Target, an EthD domain-containing protein from Halomonadaceae: MIDVVVAYPNSDSLTFDDVYYADKHTPLVNHLLSQHGLLYLRVHRCANEQSPYYLMTHLGFDSLEAYEAAFAQVGNQLIEDIGNFTNIEPHIHVYNVIDQRDNSIH

Starting binder, a nanobody (VHH): QGQLVESGGGLVQPGGSLRLSCADAGDIFRWARVAWYRQAPGKERELVARIFTSSVIFYADFVKGRFTISRDNAKSTLYLQMNSLKPEDTAMYYCARSRGFLSEDDYWGQGTRVTVSA

Co-folded model of the target and the binder:
Amino acid sequence: MIDVVVAYPNSDSLTFDDVYYADKHTPLVNHLLSQHGLLYLRVHRCANEQSPYYLMTHLGFDSLEAYEAAFAQVGNQLIEDIGNFTNIEPHIHVYNVIDQRDNSIH
Amino acid sequence: QGQLVESGGGLVQPGGSLRLSCADAGDIFRWARVAWYRQAPGKERELVARIFTSSVIFYADFVKGRFTISRDNAKSTLYLQMNSLKPEDTAMYYCARSRGFLSEDDYWGQGTRVTVSA
Repeated sequence: MIDVVVAYPNSDSLTFDDVYYADKHTPLVNHLLSQHGLLYLRVHRCANEQSPYYLMTHLGFDSLEAYEAAFAQVGNQLIEDIGNFTNIEPHIHVYNVIDQRDNSIH
Repeated sequence: QGQLVESGGGLVQPGGSLRLSCADAGDIFRWARVAWYRQAPGKERELVARIFTSSVIFYADFVKGRFTISRDNAKSTLYLQMNSLKPEDTAMYYCARSRGFLSEDDYWGQGTRVTVSA
């Protein structure tokens, strides 16, 4: 299982439309990729000023091959939407999920 | 082979123009992220412009509207139109592409030389 991490770096000239991202972009991402093996989508906005990234989205897939097959089908549509919410180029990298633990709130 | 081949470099006067081309022999160009980089003597390689497989484009700040990146997917060719050239634009220019949309340039050309000199 892998996470594809789409990260938007902080910069002095950053513009980012949080409302569009939450209301339009991530629903589009989930709609298109859930048809092609997306397991989960999680969005993180920077909470402290020293983070190198403004926002990070984790896309869960079974494998790198599953991600590549998904993006070969719908990746262009997702990339075309970037200009609607930001002027910044995303950094996109793949990470293996090597451990996961969930501590429920009681 | 999947090699990238740059062409169109040369010697030009300040204020002149050049059009660089990058041909990709492989078929993966249409779903890859492609870019132009440059490296001047004694300097580190720097991004000039990047285009995704769509028309989504990012330019380095120093470009300031002087350069235009474009692509022709039917010909698997990337272009860089360079206008208002300055002596500081003198460098080797490289094209590069990623595997898919990952932020990792896996394939590089051998470069084409641009010299801007009075």

The site spans the target's helical residues from Tyr67 to Gly83, a loop from Asn87 to Pro90 and a strand from His91 to Val94. Initially, binder Arg33 and Arg50 form salt bridges with target Glu89, CDR2 lies against helix and loop, and CDR3 touches helix and strand.

All structures and binding effects here are computed, not measured. Numbering is sequential along each chain rather than by an antibody scheme. Mutations are always in the binder and are made on the template, the best design so far.

## Variant 1

Q: Does p.Ser54Tyr + p.Phe58Gln retain less affinity than the template?

A: Yes, far less is predicted. In the template, binder Ser54 hydrogen-bonds to target Glu80, and binder Phe58 rests against target Ile88 and Glu89. Tyrosine adds bulk and glutamine removes a ring, but the variant cannot be placed reliably, leaving the cause open.

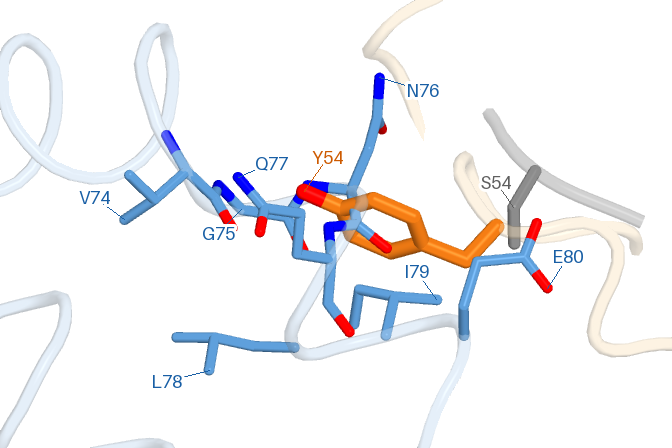
Close-up of p.Ser54Tyr laid onto the template's pose near target Ile79 and Glu80, with the old side chain gray, the new orange and the target blue. In every panel, a dashed line is a polar contact in that particular model; a bond that most other predictions lack is treated as absent in the text.

## Variant 2

Q: What does p.Leu102Asp + p.Ser103Thr do to affinity?

A: It sharply lowers predicted affinity. Binder Leu102 covers target Tyr67, Ile92 and Val94, while binder Ser103 pairs backbone to backbone with target Ile92. No dependable pose emerges, though putting a carboxylate on that hydrophobic patch is plausibly costly.

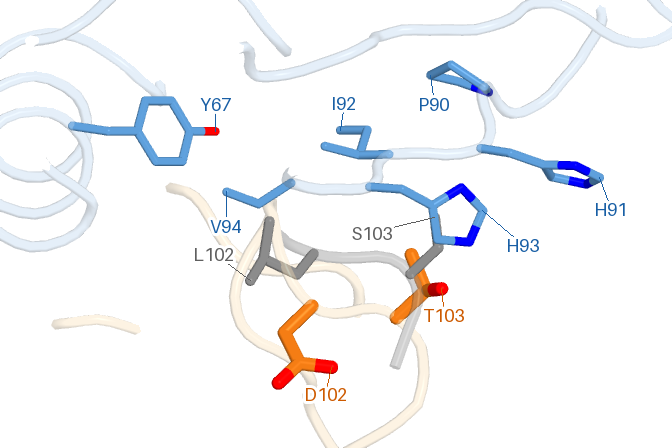
Mutations p.Leu102Asp + p.Ser103Thr with target Tyr67, Ile92 and Val94.

## Variant 3

Q: Would dropping p.Val34Met + p.Val56Asn + p.Phe58Asn mean missing a better binder?

A: No, predicted binding declines steeply. Binder Val34 has no stable target contact, whereas binder Val56 touches target Ile79 and binder Phe58 meets the target loop. The new arrangement is uncertain, and no single mutation can be blamed.

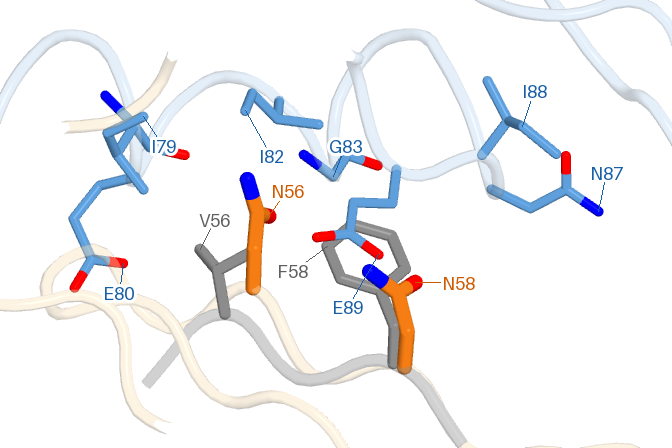
Mutations p.Val56Asn + p.Phe58Asn laid onto the template's pose, with target Ile79, Ile88 and Glu89.

## Variant 4

Q: How does p.Ser54Pro + p.Glu104Asp + p.Asp106Pro alter recognition?

A: Modelled recognition worsens. Proline removes the binder Ser54 hydroxyl that bonds to target Glu80; binder positions 104 and 106 have no lasting contact to lose. The prolines may also distort their loops, but there is no trustworthy pose to check.

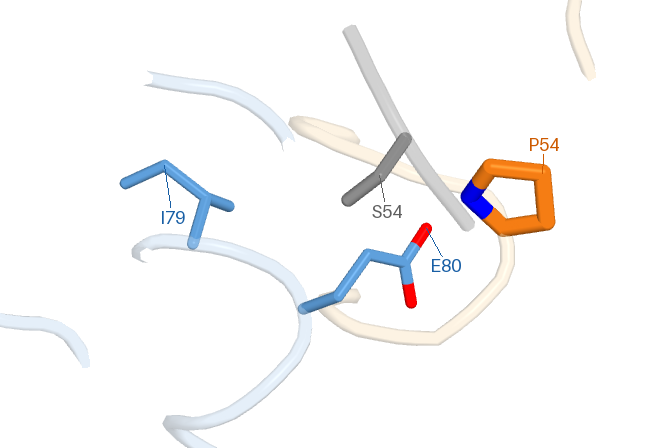
Mutation p.Ser54Pro laid onto the template's pose, with target Ile79 and Glu80.

## Variant 5

Q: Would swapping the template for p.Trp31Asn + p.Ala32Ser improve binding?

A: Yes, an improvement is predicted, and this becomes the template. In CDR1, Trp31 makes no consistent target contact, while Asn31 grazes target Ala72 and Asn76. Binder position 32 stays unengaged. A smaller, polar residue may suit this rim, but such light contacts hardly explain the gain.

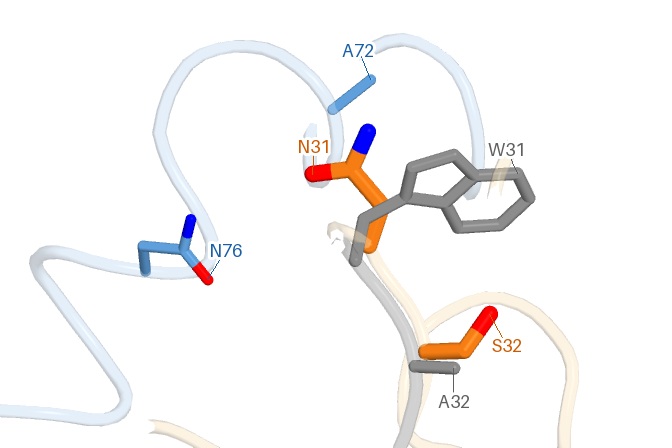
Mutations p.Trp31Asn + p.Ala32Ser with target Ala72 and Asn76.

## Variant 6

Q: In which direction does p.Val56Tyr + p.Gly100Gln shift affinity?

A: Downward, by prediction. Binder Val56 touches target Ile79, and the backbone of binder Gly100 hydrogen-bonds to target Tyr67. Both replacements are larger, but their placement is unresolved, so contacts do not explain the decline.

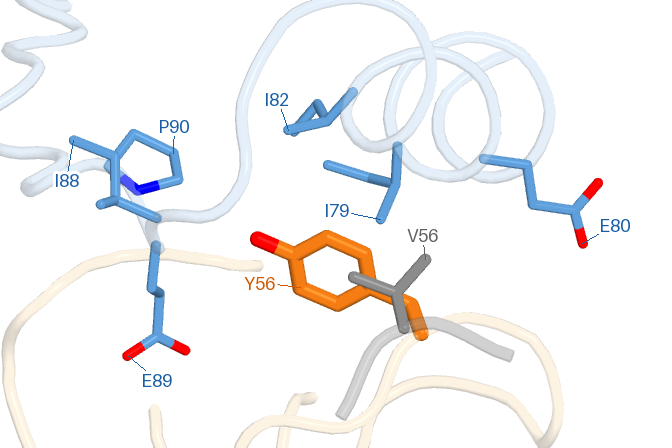
Mutation p.Val56Tyr with target Ile79, Ile82 and Ile88.

## Variant 7

Q: Does p.Val56Leu + p.Phe58Lys + p.Gly100Phe retain less affinity than the template?

A: No, it is predicted to hold more, and all three mutations carry forward. Binder Phe100 keeps the backbone bond to target Tyr67 and adds packing against target Tyr67, Glu68, Phe71 and Ala72. Binder Leu56 trades target Ile79 for Ile82, Asn87 and Ile88, while binder Lys58 gives up the old ring's loop contacts. The new packing may outweigh that loss, though no mutation is tested alone.

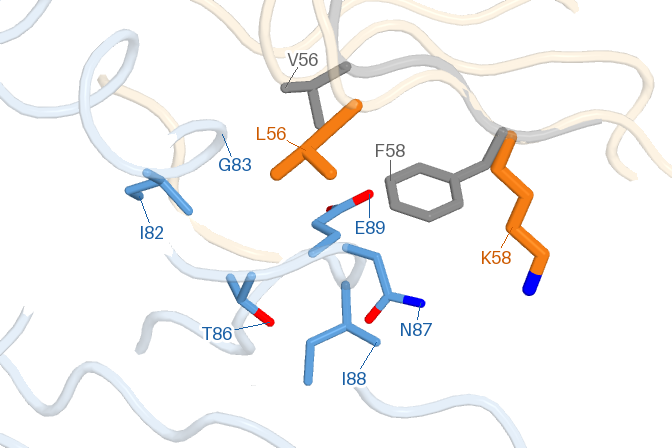
Mutations p.Val56Leu + p.Phe58Lys, the old binder laid onto the new pose, with target Ile82, Asn87 and Ile88.

## Variant 8

Q: What does p.Arg50Asn + p.Thr53His + p.Ser103Met do to affinity?

A: It lowers computed affinity. At binder position 50, the salt bridge to target Glu89 becomes a hydrogen bond. Binder Met103 keeps the backbone pairing with target Ile92 but loses serine's side-chain bond, and binder His53 adds contact with target Ile82. Weakened polar interactions may be responsible, although packing also shifts elsewhere.

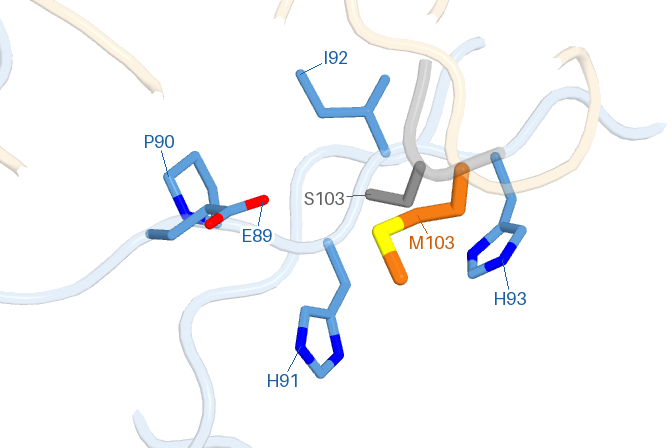
Mutation p.Ser103Met with target His91, Ile92 and His93.

## Variant 9

Q: Would dropping p.Ser54Lys + p.Phe100Asn mean missing a better binder?

A: No, predicted binding declines. Binder Lys54 touches target Glu80 without serine's hydrogen bonds, and forms no salt bridge despite its charge. Binder Asn100 keeps the backbone bond to target Tyr67 but no longer reaches target Ala72. Either loss could matter.

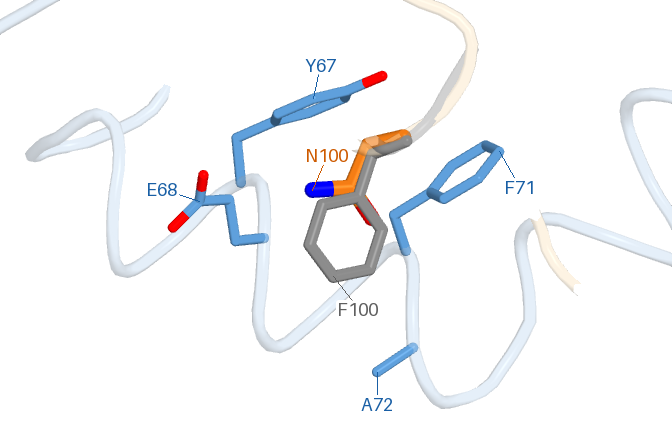
Mutation p.Phe100Asn with target Tyr67, Glu68, Phe71 and Ala72.

## Variant 10

Q: How does p.Ser55Asn + p.Leu56Met + p.Leu102Met alter recognition?

A: Modelled recognition worsens greatly. In the template, binder Ser55 brushes target Gly83, and both leucines meet hydrophobic target residues. Flexible methionine may fit those surfaces less well than branched leucine, a tentative reading without a reliable pose.

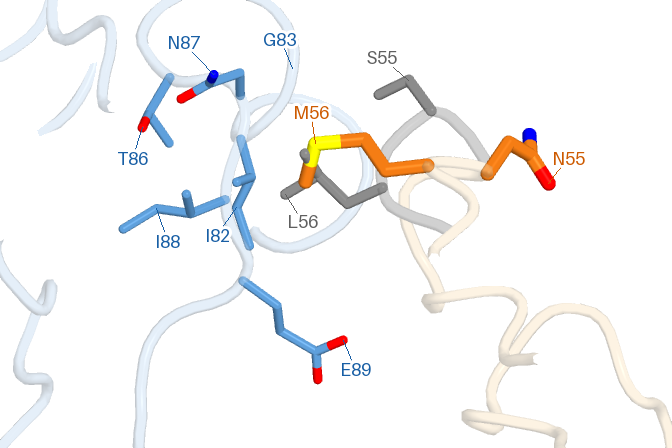
Mutations p.Ser55Asn + p.Leu56Met with target Ile82, Gly83 and Ile88.

## Variant 11

Q: Would swapping the template for p.Asn31Ile + p.Arg50Glu improve binding?

A: No, a setback is predicted. Binder Ile31 sits against target Ala72 and Asn76, which asparagine only skims. Binder Glu50, however, replaces a salt bridge with a negative charge beside target Glu89, making repulsion the likelier cause.

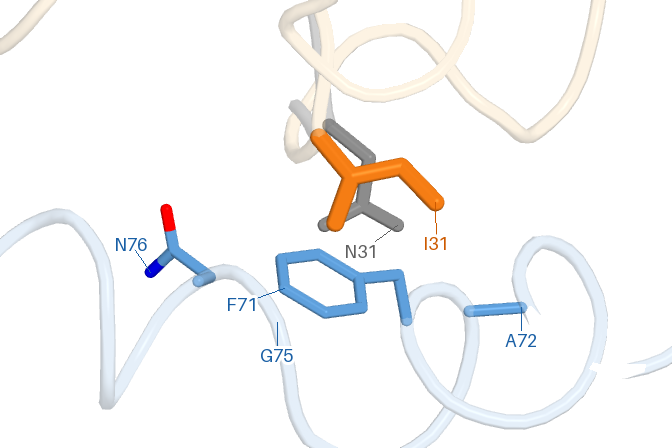
Mutation p.Asn31Ile with target Ala72 and Asn76.

## Variant 12

Q: In which direction does p.Thr53Met + p.Phe101Leu shift affinity?

A: Predicted affinity drops steeply. Binder Met53 exchanges target Glu80 for Ile82, while binder Leu101 keeps target Ile79 and adds Phe71. Nearby, binder Phe52 loses target Ile79 and Ile92, and binder Ser54 loses its backbone bond to target Glu80. The damage may thus come through unmutated neighbours.

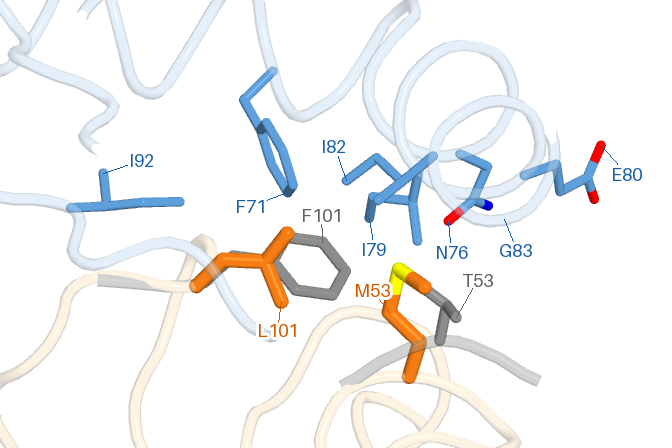
Mutations p.Thr53Met + p.Phe101Leu with target Phe71, Ile79 and Ile82.

## Variant 13

Q: Does p.Leu102Phe + p.Ser103Lys retain less affinity than the template?

A: Yes, much less is expected. Phenylalanine may crowd the patch that binder Leu102 covers, and lysine lacks the hydroxyl that binder Ser103 offers to the backbone of target Ile92. No convincing pose is available to distinguish these explanations.

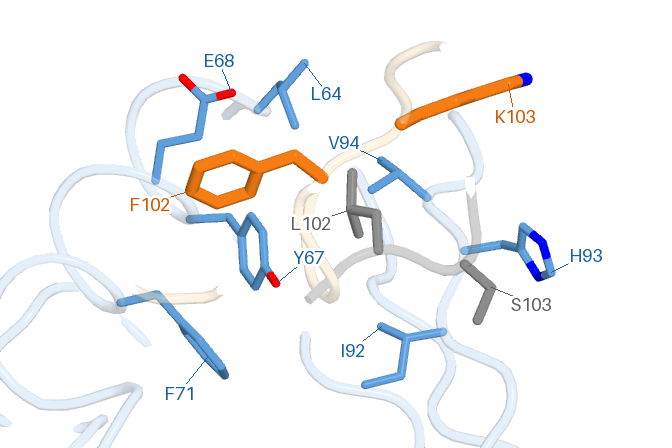
Mutations p.Leu102Phe + p.Ser103Lys laid onto the template's pose, with target Tyr67, Ile92 and His93.

## Variant 14

Q: What does p.Phe52Tyr + p.Leu56Met + p.Arg99Asn do to affinity?

A: It greatly lowers computed affinity. Binder Phe52 nestles among target Ile79, Ile82, Glu89, Pro90 and Ile92, a mostly nonpolar setting that may disfavor a hydroxyl. Binder Asn99 cannot reproduce arginine's salt bridge to target Glu68. With the pose uncertain, methionine's share is also unknown.

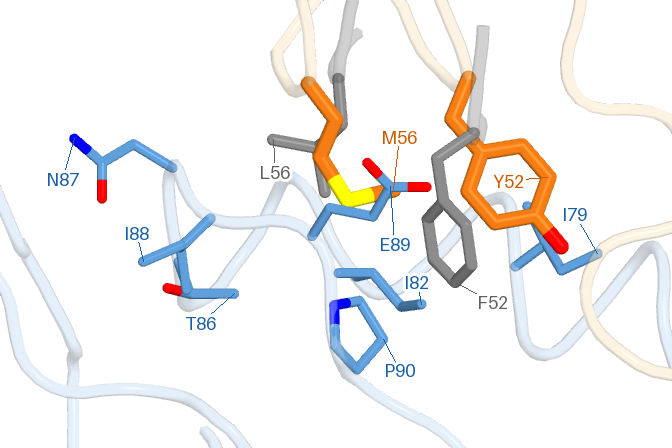
Mutations p.Phe52Tyr + p.Leu56Met with target Ile79, Ile82 and Pro90.

## Variant 15

Q: Would dropping p.Arg99Tyr + p.Leu102Trp mean missing a better binder?

A: No, predicted binding is far weaker. Binder Tyr99 loses the salt bridge to target Glu68. Binder Trp102 keeps target Val94 but leaves Tyr67 and Ile92 for Leu64. Binder Phe100 also loses target Tyr67, and binder Phe52 loses target Ile92, suggesting that the bulky indole may displace its neighbours.

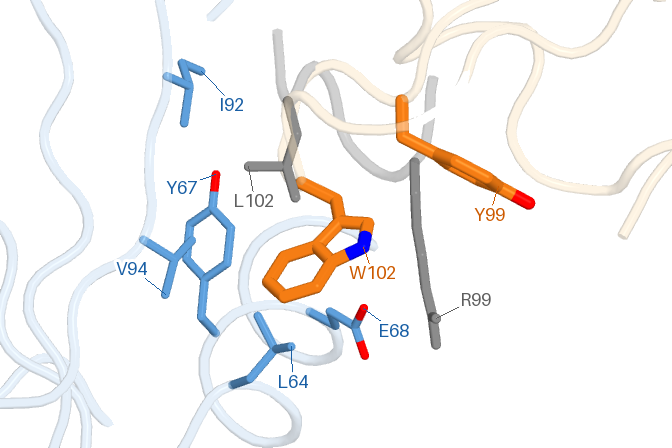
Mutations p.Arg99Tyr + p.Leu102Trp with target Leu64, Glu68 and Val94.

## Variant 16

Q: How does p.Thr53Asn + p.Leu56Asn alter recognition?

A: Modelled recognition improves, and this becomes the template. Binder Asn53 retains contact with target Ile79 and Glu80 and adds a hydrogen bond to the Ile79 backbone. Binder Asn56 exchanges leucine's packing for a bond to the backbone of target Asn87 and contact with target Glu89. Short amides seem to suit these accessible backbone groups. Asn56 also appears in variant 3, so its partners or setting probably matter.

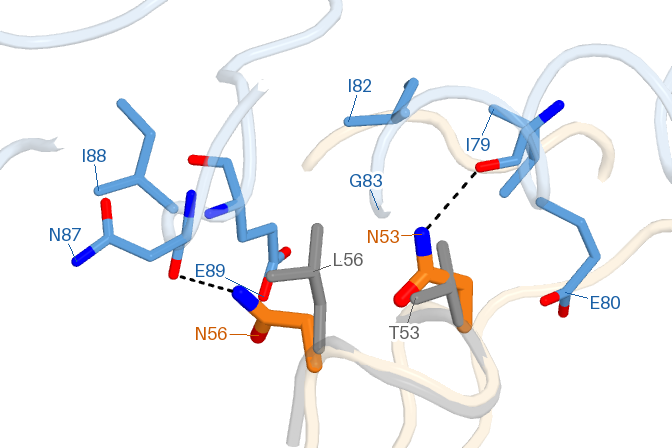
Mutations p.Thr53Asn + p.Leu56Asn with target Ile79, Asn87 and Glu89.

## Variant 17

Q: Would swapping the template for p.Asn31Gly + p.Arg99Leu + p.Phe101Trp improve binding?

A: No, a large setback is predicted. The binder loses the side chains that bond to the target Asn76 backbone and pair with target Glu68, while its ring against target Phe71 and Ile79 grows. Any of these could contribute, and the resulting geometry is unclear.

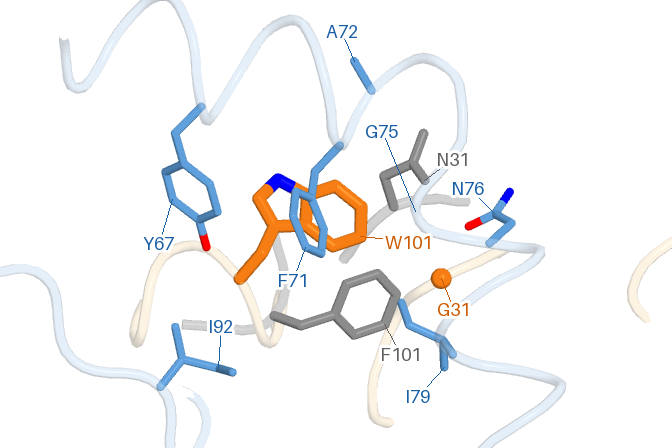
Mutations p.Asn31Gly + p.Phe101Trp with target Phe71, Asn76 and Ile79.

## Variant 18

Q: In which direction does p.Phe100Met + p.Ser103Leu shift affinity?

A: Far downward, by prediction. The binder gives up a ring lying on the target helix and a hydroxyl bonded to the target strand. Aliphatic side chains may replace neither well, though no credible pose confirms this.

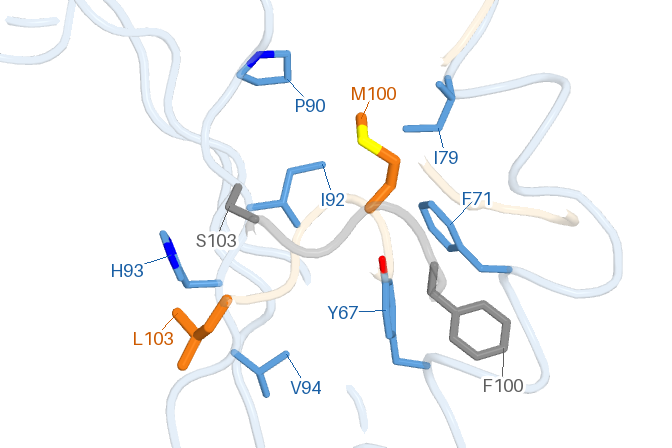
Mutations p.Phe100Met + p.Ser103Leu laid onto the template's pose, with target Tyr67, Phe71 and Ile92.

## Variant 19

Q: Does p.Asn53Trp + p.Phe100Trp + p.Leu102Phe retain less affinity than the template?

A: Yes, far less is predicted. All three side chains grow, and binder position 53 loses the amide bonded to the target Ile79 backbone. Crowding is plausible, but the complex is too uncertain to show it.

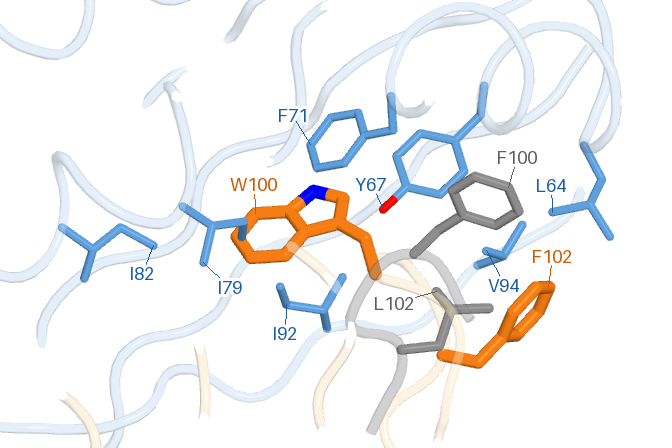
Mutations p.Phe100Trp + p.Leu102Phe laid onto the template's pose, with target Tyr67, Phe71 and Val94.

## What the target asks of a binder

The best design is variant 16: QGQLVESGGGLVQPGGSLRLSCADAGDIFRNSRVAWYRQAPGKERELVARIFNSSNIKYADFVKGRFTISRDNAKSTLYLQMNSLKPEDTAMYYCARSRFFLSEDDYWGQGTRVTVSA

It carries p.Trp31Asn + p.Ala32Ser + p.Thr53Asn + p.Val56Asn + p.Phe58Lys + p.Gly100Phe. Its predicted binding is far better than the starting binder's, with moderate confidence in the modelled interface.

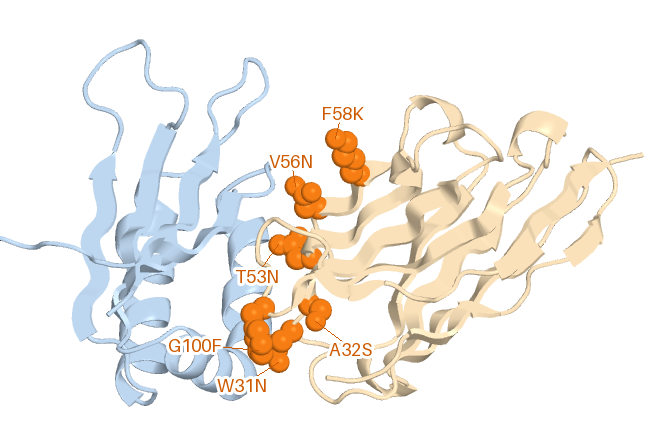
The whole final complex, target pale blue and binder pale orange, with side chains that differ from the start as orange spheres.

The predictions favor a hydrophobic core of binder Phe52, Phe100, Phe101 and Leu102 over target Tyr67, Phe71, Ile79, Ile82, Ile92 and Val94. They also favor positive charge facing the target's acids: binder Arg50 and the unvaried Arg33 at Glu89, and binder Arg99 at Glu68.

Small polar side chains complete the interface. Binder Asn31, Asn53, Asn56 and Ser103 bond to the target backbone at Asn76, Ile79, Asn87 and Ile92 respectively, and binder Ser54 bonds to target Glu80. Binder position 58 need not stay aromatic in this setting.

In the binder, the predictions disfavor an acid at 50, losing Arg99, enlarging Ser54 or Ser103, and replacing the core residues, even with other hydrophobic ones. Every variant combines mutations, so these single-position preferences remain inferences.